Student: The target is a Fis family transcriptional regulator from Nitrobacteraceae, possibly just one domain of it, and the binder is a nanobody.

Target sequence: MDMFAPSSDPSEVVTMLIGATVHEVERELMLQTLARCDGNRTHAARVLGVSVRTMRNKIRQYSADGADVPAHG

Starting design: QVQLQESGGGLVQAGGSLRLSCAASGTLVRANIMGWYRQAPGKEREFVAAINTAGYTLYADSVKGRFTISRDNAKNTVYLQMNSLKPEDTAVYYCAVFQFYSGGPTKSFYWGQGTQVTVSS

Predicted complex (target, then binder):
Amino acid sequence: MDMFAPSSDPSEVVTMLIGATVHEVERELMLQTLARCDGNRTHAARVLGVSVRTMRNKIRQYSADGADVPAHG
Amino acid sequence: QVQLQESGGGLVQAGGSLRLSCAASGTLVRANIMGWYRQAPGKEREFVAAINTAGYTLYADSVKGRFTISRDNAKNTVYLQMNSLKPEDTAVYYCAVFQFYSGGPTKSFYWGQGTQVTVSS
């Protein structure tokens, strides 16, 4: 979402997500976080506040659904 | 893939109005955000306005009260009504679409080719 206005107000950013499903938002957040962590799943899990196992399971699901998952490991 | 086509740009005197349109074609995910950016010569591209599928809007401070963004979801078309135009609004205006991942190796973010808006004093 860094292509839209820089904003310090999280409520303005979150409002722009209304209309998307929780799954769609979660998937985008997880994939974007992984990309910014250079594909490092352990680092991305720490940033997202989820377990490494959760991160790996989600990535496996997204890959099975055809997502272009950032490579590194 | 999504293709974007802007229209409605041109030359206008300060205080005037223009209405930009941008039609999205191709496969567009239902939940998306459409918007406008602009780039003046020698400056970085900057955000102008955005609107999501639910109709919520976001504006840059410099255009609040003067510009109004709207969309027609059935036509996948976004509009920018620009009133009380100033010379500092002169720029190439770019349509943009953000969509959530829709399958395969696809982009989440698409740009149009831009339309020139020139506001003379």

How does this design sit on the target?

Tutor: Every structure and every change in binding here is a computed prediction, not a measurement. Numbering runs sequentially along each chain, with no antibody scheme.

In the binder's CDR2 loop, N52 hydrogen-bonds to the backbone of target T15, M16 and I18, flanked by binder Y56 and L58. In CDR1, R30 bonds to the backbone of target G19, while A31 rests on target A20. Binder I33 and framework residues Y37 and F47 meet the target's N-terminal tail around F4. In CDR3, F98 and F100 lie against target E28, and the loop reaches on to target G66 and D68.

Student: The first candidate has I51V, N52Q and L58E in CDR2, with Y101Q in CDR3. How does it fare?

Tutor: It ranks lower, so the start remains the working design. No reliable pose emerges to explain why. Glutamine keeps the amide of N52 but carries it one carbon farther out, which may spoil the backbone bonds. L58E also puts an acid where leucine touches target E12, inviting repulsion.

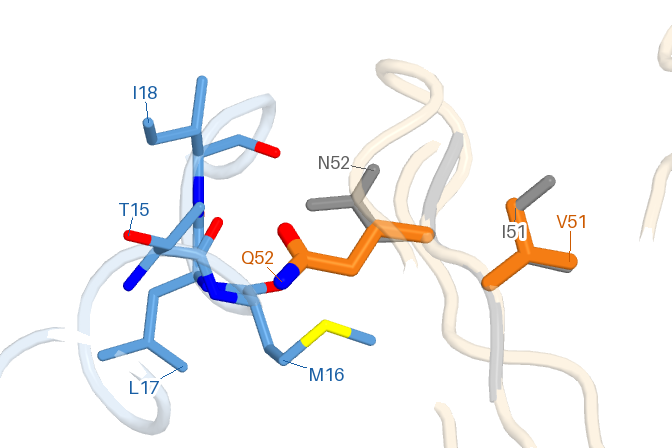
N52Q and I51V laid onto the earlier pose near target T15 to I18, with old side chains gray, new ones orange and target residues blue. The close-ups each come from a single predicted structure, whose polar contacts are dashed; the discussion ignores those that don't recur across predictions.

Student: What about N52E and Y56H, together with F98L and Y101R?

Tutor: Predicted affinity falls, and the binder's placement is uncertain. Unlike asparagine, a charged glutamate side chain cannot donate hydrogen bonds to backbone carbonyls. That may matter, though the aromatic side chains resting on target T15, I18, R27 and E28 change too.

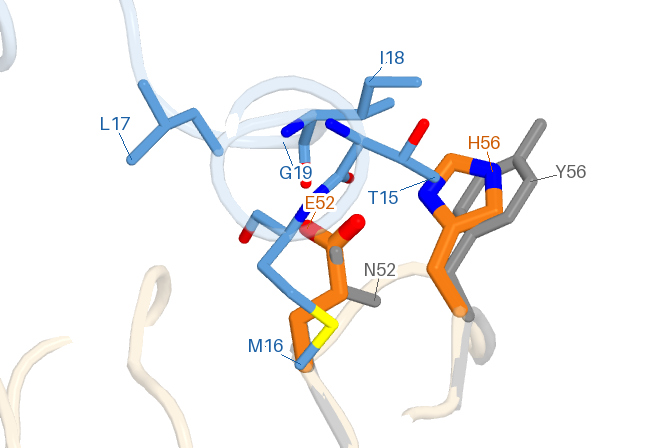
N52E and Y56H superimposed on the earlier pose, beside target T15 to G19.

Student: And N52L with G104S in CDR3?

Tutor: The pair is predicted to diminish binding, again without a dependable pose. Leucine is about the size of asparagine, but its side chain makes no hydrogen bonds. Serine might also restrict the loop where binder G104 bonds to target G66, backbone to backbone.

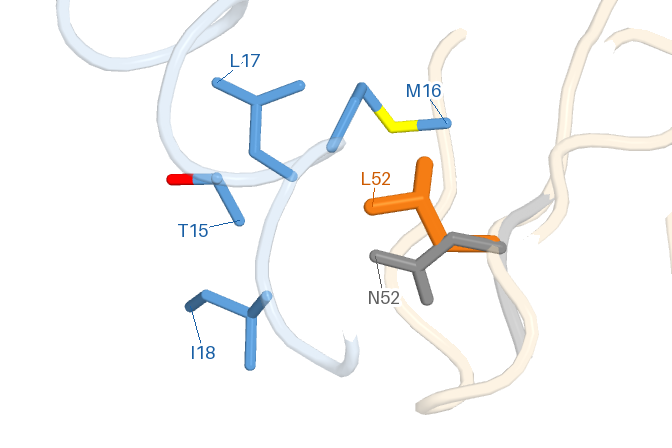
N52L placed on the earlier pose, next to target T15 to I18.

Student: What happens with A54L in CDR2 and G103T in CDR3?

Tutor: Predicted affinity rises sharply, and this becomes the working design. Where alanine only grazes target I18, L54 settles against I18 and G19. Where glycine brushes target G66, T103 rests on D65. New hydrogen bonds also run from the binder's backbone: S102 to target H23, and G104 to target R27 and D65. Both larger side chains plausibly fill unused space, and threonine may steady the loop, but their shares cannot be separated.

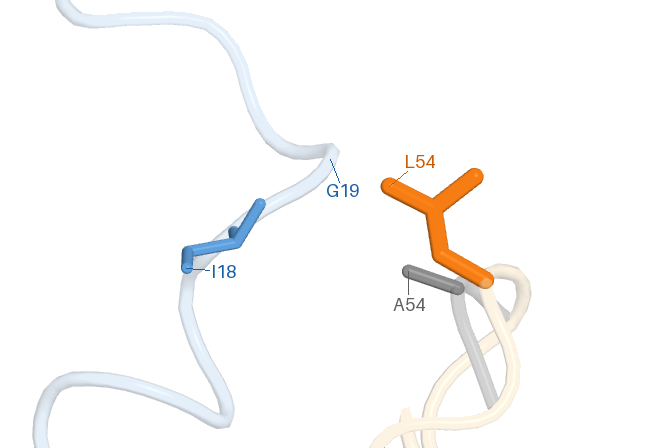
A54L beside target I18 and G19.

Student: How about R30S in CDR1, plus F100L, Y101I and S102G?

Tutor: That set is predicted to be very harmful. In the working design, R30 bonds to target G19 and forms a salt bridge with target E24; the short serine does neither. Binder F100 covers the hydrophobic target residues L17 and A20, whereas leucine sits against the acidic E24 and E28. Either loss could matter. Contacts at binder positions 101 and 102 change little.

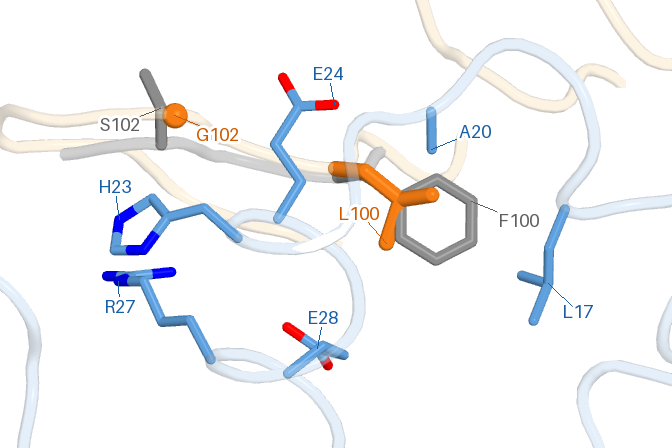
F100L and S102G with target L17, A20, H23, E24 and E28.

Student: Suppose CDR3 takes F98Q and Y101R.

Tutor: This candidate ranks higher, and both edits carry forward. F98 only leans on target M3 and E28. Glutamine keeps the M3 contact while hydrogen-bonding to E28 and the backbone of target F4, and an amide is a natural partner for a carboxylate. R101, like the tyrosine before it, hardly reaches target E24 and R27. The contacts thus point toward Q98, although it is not isolated.

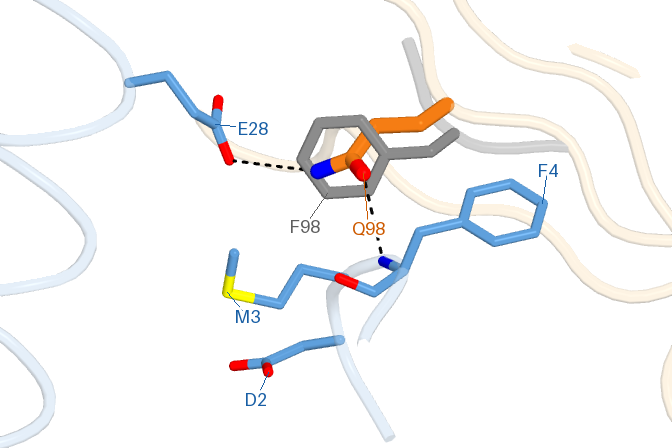
F98Q among target D2, M3, F4 and E28.

Student: What do S102Y and F109L, both in CDR3, do?

Tutor: They are predicted to be harmful. Binder F109 spreads across target M1 through F4, but leucine reaches only M3, and binder Y37 loses some of its hold on that tail. Y102 keeps the backbone bond to target H23 and adds packing there, which apparently does not compensate.

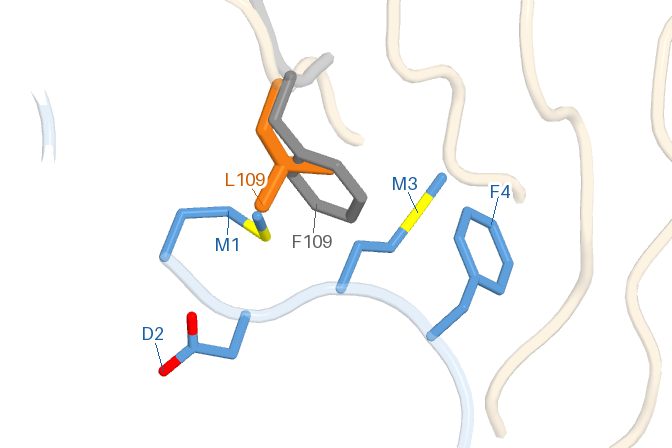
F109L next to target M1 to F4.

Student: And if S102Y comes with Y56G?

Tutor: Predicted affinity falls here too. Y102 again lies against target H23, but removing the ring of Y56 gives up packing on target T15, and binder N52 loses its bond to target I18. The ring may help seat CDR2. Since both candidates contain S102Y, it could also be a liability.

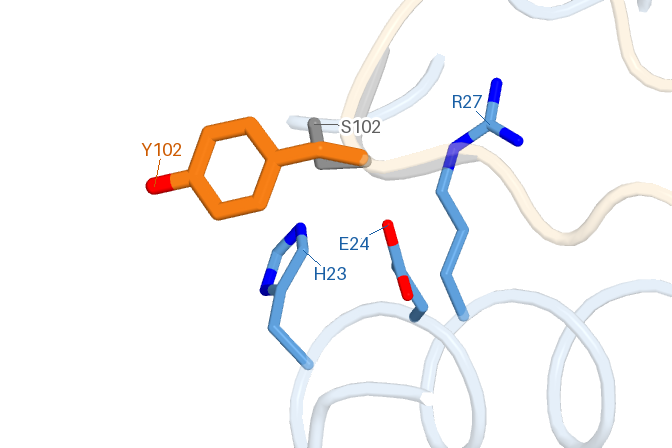
S102Y with target H23, E24 and R27.

Student: Next is L54E in CDR2, with Q99L, K107R and F109Q in CDR3.

Tutor: Together they are predicted to boost binding, and all four join the working design. E54 meets target I18 and G19 as leucine does, presumably through the carbon part of its side chain. L99 just brushes target E28, R107 has no lasting contact, and Q109 trades phenylalanine's broad packing on the tail for glancing contact. Elsewhere, binder R30 regains its bond to target G19, and A31 its contact with target A20. The edited residues' own contacts do not explain the gain.

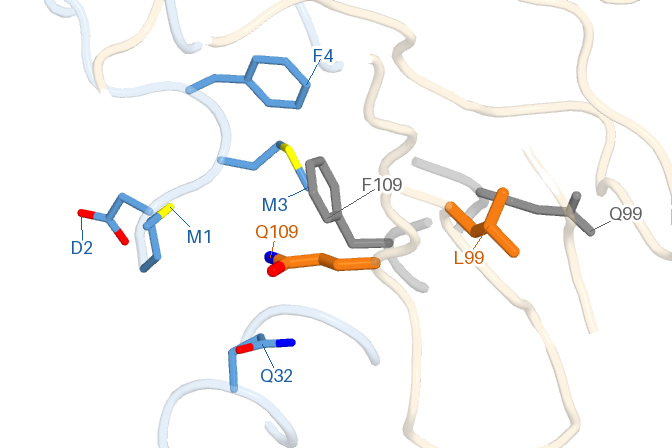
F109Q and Q99L with target M1 to F4 and Q32.

Student: What comes of E54A and T103G?

Tutor: The candidate ranks far lower and has no trustworthy pose. These edits restore the starting residues, removing the side chains that reach target I18, G19 and D65. That fits the earlier gain at the same two positions, still without showing which matters more.

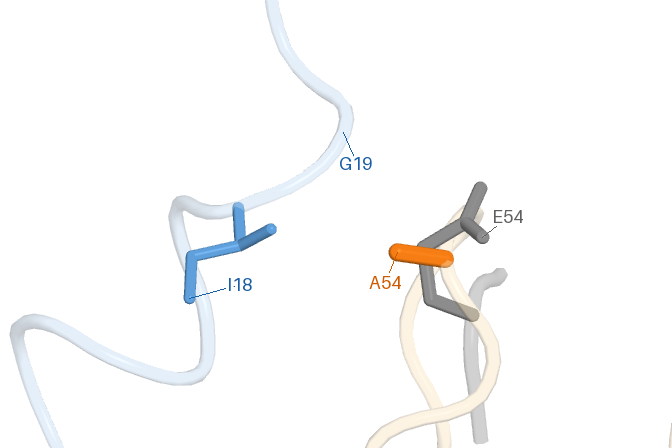
E54A alongside target I18 and G19.

Student: Take R30H, L58I, L99N and Q109L, spread over all three loops.

Tutor: Predicted affinity falls steeply. Histidine, shorter than arginine, misses the bond to target G19. Binder A31 also leaves target A20, while Q98 and T106 lose hydrogen bonds to target E28 and D68. I58 keeps leucine's partners, target F4, E12 and M16, and positions 99 and 109 remain peripheral. R30H is therefore a reasonable suspect, especially as serine loses the same bond.

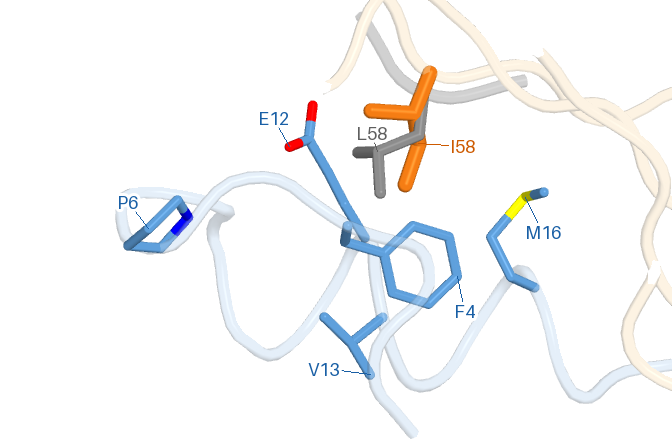
L58I among target F4, P6, E12, V13 and M16.

Student: What about Q98H, S102K, G104T and S108Y, all within CDR3?

Tutor: They are predicted to diminish binding greatly. Each position loses hydrogen bonds to the target: Q98 to E28, S102 to H23, G104 to R27, D65 and A67, and S108 to E28 and Q32. H98 rests on target M3, and the other replacements only skim the surface. Small residues probably let this loop lie close, and glycine may permit a backbone shape that threonine resists.

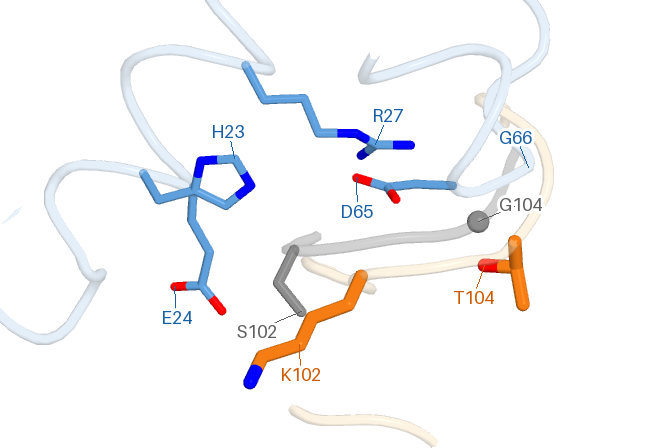
G104T and S102K near target H23, E24, R27, D65 and G66.

Student: How does I33W in CDR1 do with Q98F?

Tutor: It ranks much lower, with no convincing placement. Binder I33 fits against target F4 and M16, where tryptophan may be too bulky. Phenylalanine, meanwhile, cannot supply the hydrogen bond from Q98 to target E28.

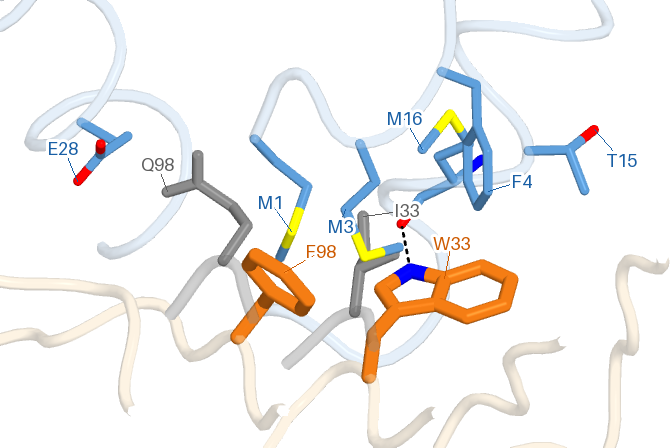
I33W and Q98F with target M3, F4, M16 and E28.

Student: And L58Y paired with Q98L?

Tutor: A large fall in affinity is predicted. Y58 reaches the backbone of target S7 and still touches E12, but gives up leucine's hydrophobic contacts with F4 and M16. L98 lies against target M3 and F4, with no bond to E28. Binder R30 and A31 lose their contacts as well. One new hydrogen bond seems a poor exchange for all this.

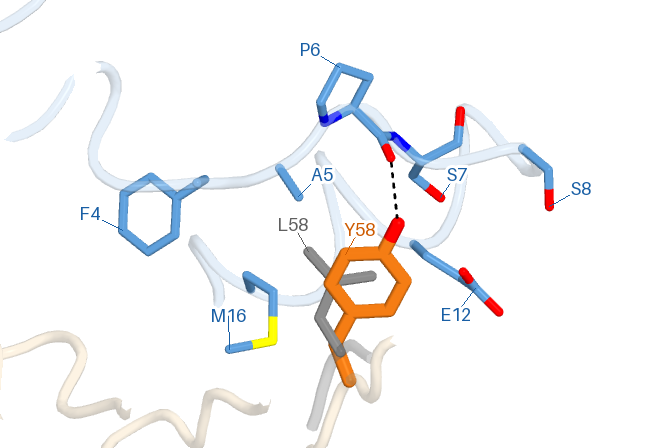
L58Y beside target F4, S7, E12 and M16.

Student: What is the outcome for F100Y, S102T, P105Q and Q109N in CDR3?

Tutor: The combination is predicted to be strongly harmful, and an unresolved pose leaves the cause open. Tyrosine adds a hydroxyl to the ring that meets target L17, A20 and E28, and burying it without a partner would be costly. Binder P105 makes little contact, but its rigidity may shape the loop.

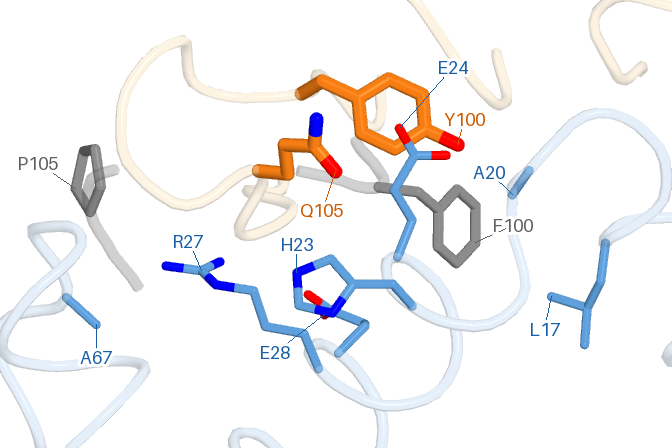
P105Q and F100Y overlaid on the earlier pose, with target L17, A20, R27, E28 and A67.

Student: What if the edits are F100S and P105I?

Tutor: This ranks far below the working design, also without a settled pose. Serine is too small and polar to replace phenylalanine's packing. Proline is removed as well, so lost hydrophobic contact and altered loop shape are both plausible causes.

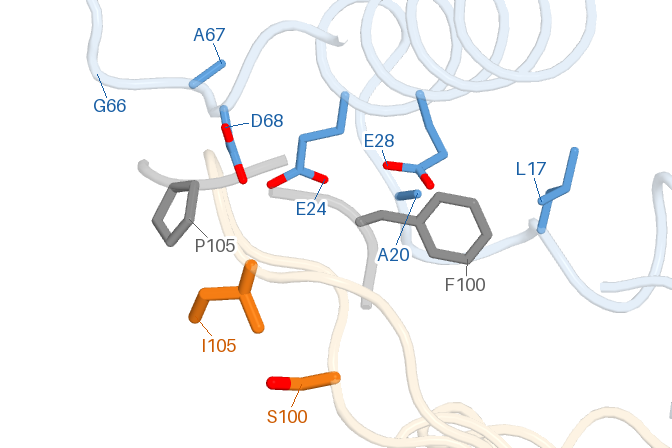
P105I and F100S with target L17, A20, E28 and G66 to D68.

Student: How about Q98F with T103G?

Tutor: Predicted affinity falls a long way. F98 lacks the bond to target E28, and G103 scarcely touches target D65. The neighbouring backbone loosens too: binder S102 loses its bond to target H23, and G104 those to target R27 and A67. A new salt bridge from binder R101 to target E28 does not rescue it. This fits the idea that threonine helps organize the loop, though both edits may contribute.

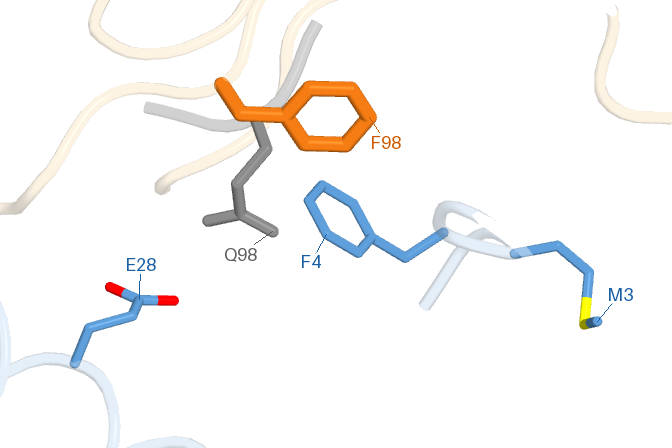
Q98F near target M3, F4 and E28.

Student: Which design comes out best overall?

Tutor: The one carrying A54E, F98Q, Q99L, Y101R, G103T, K107R and F109Q. It ranks far higher than the start, and its interface is predicted with confidence.

Final design: QVQLQESGGGLVQAGGSLRLSCAASGTLVRANIMGWYRQAPGKEREFVAAINTEGYTLYADSVKGRFTISRDNAKNTVYLQMNSLKPEDTAVYYCAVQLFRSTGPTRSQYWGQGTQVTVSS

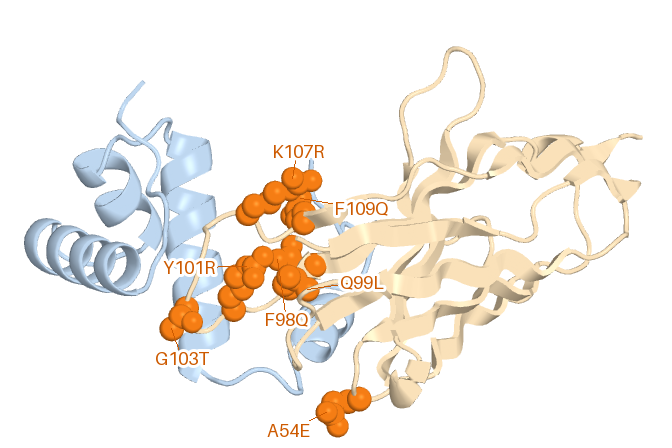
The whole final complex, with the target pale blue, the binder pale orange and side chains that differ from the start as orange spheres.

Student: So what does this target want from a binder?

Tutor: The edits come in groups, so preferences at single positions are inferences. Along target T15 to G19, the predictions favor hydrogen bonds to the backbone from a long R30 and a compact N52, supported by Y56. At binder position 54, leucine and glutamate both supply reach that alanine lacks. Medium-sized hydrophobic residues, I33 and L58, suit target F4 and M16, while F100 suits target L17 and A20.

Around target E28, the predictions favor hydrogen-bond donors, Q98 and S108. They also favor T103 within a stretch that keeps S102, G104 and P105, bringing the binder's backbone against target H23, R27, D65 and A67.

They argue against replacing N52 or F100, shortening R30, making position 98 hydrophobic, or adding bulk at 33, 58, 102, 104 and 108. Extra size looks most useful where a small residue falls just short of the target and no existing hydrogen bond has to be given up.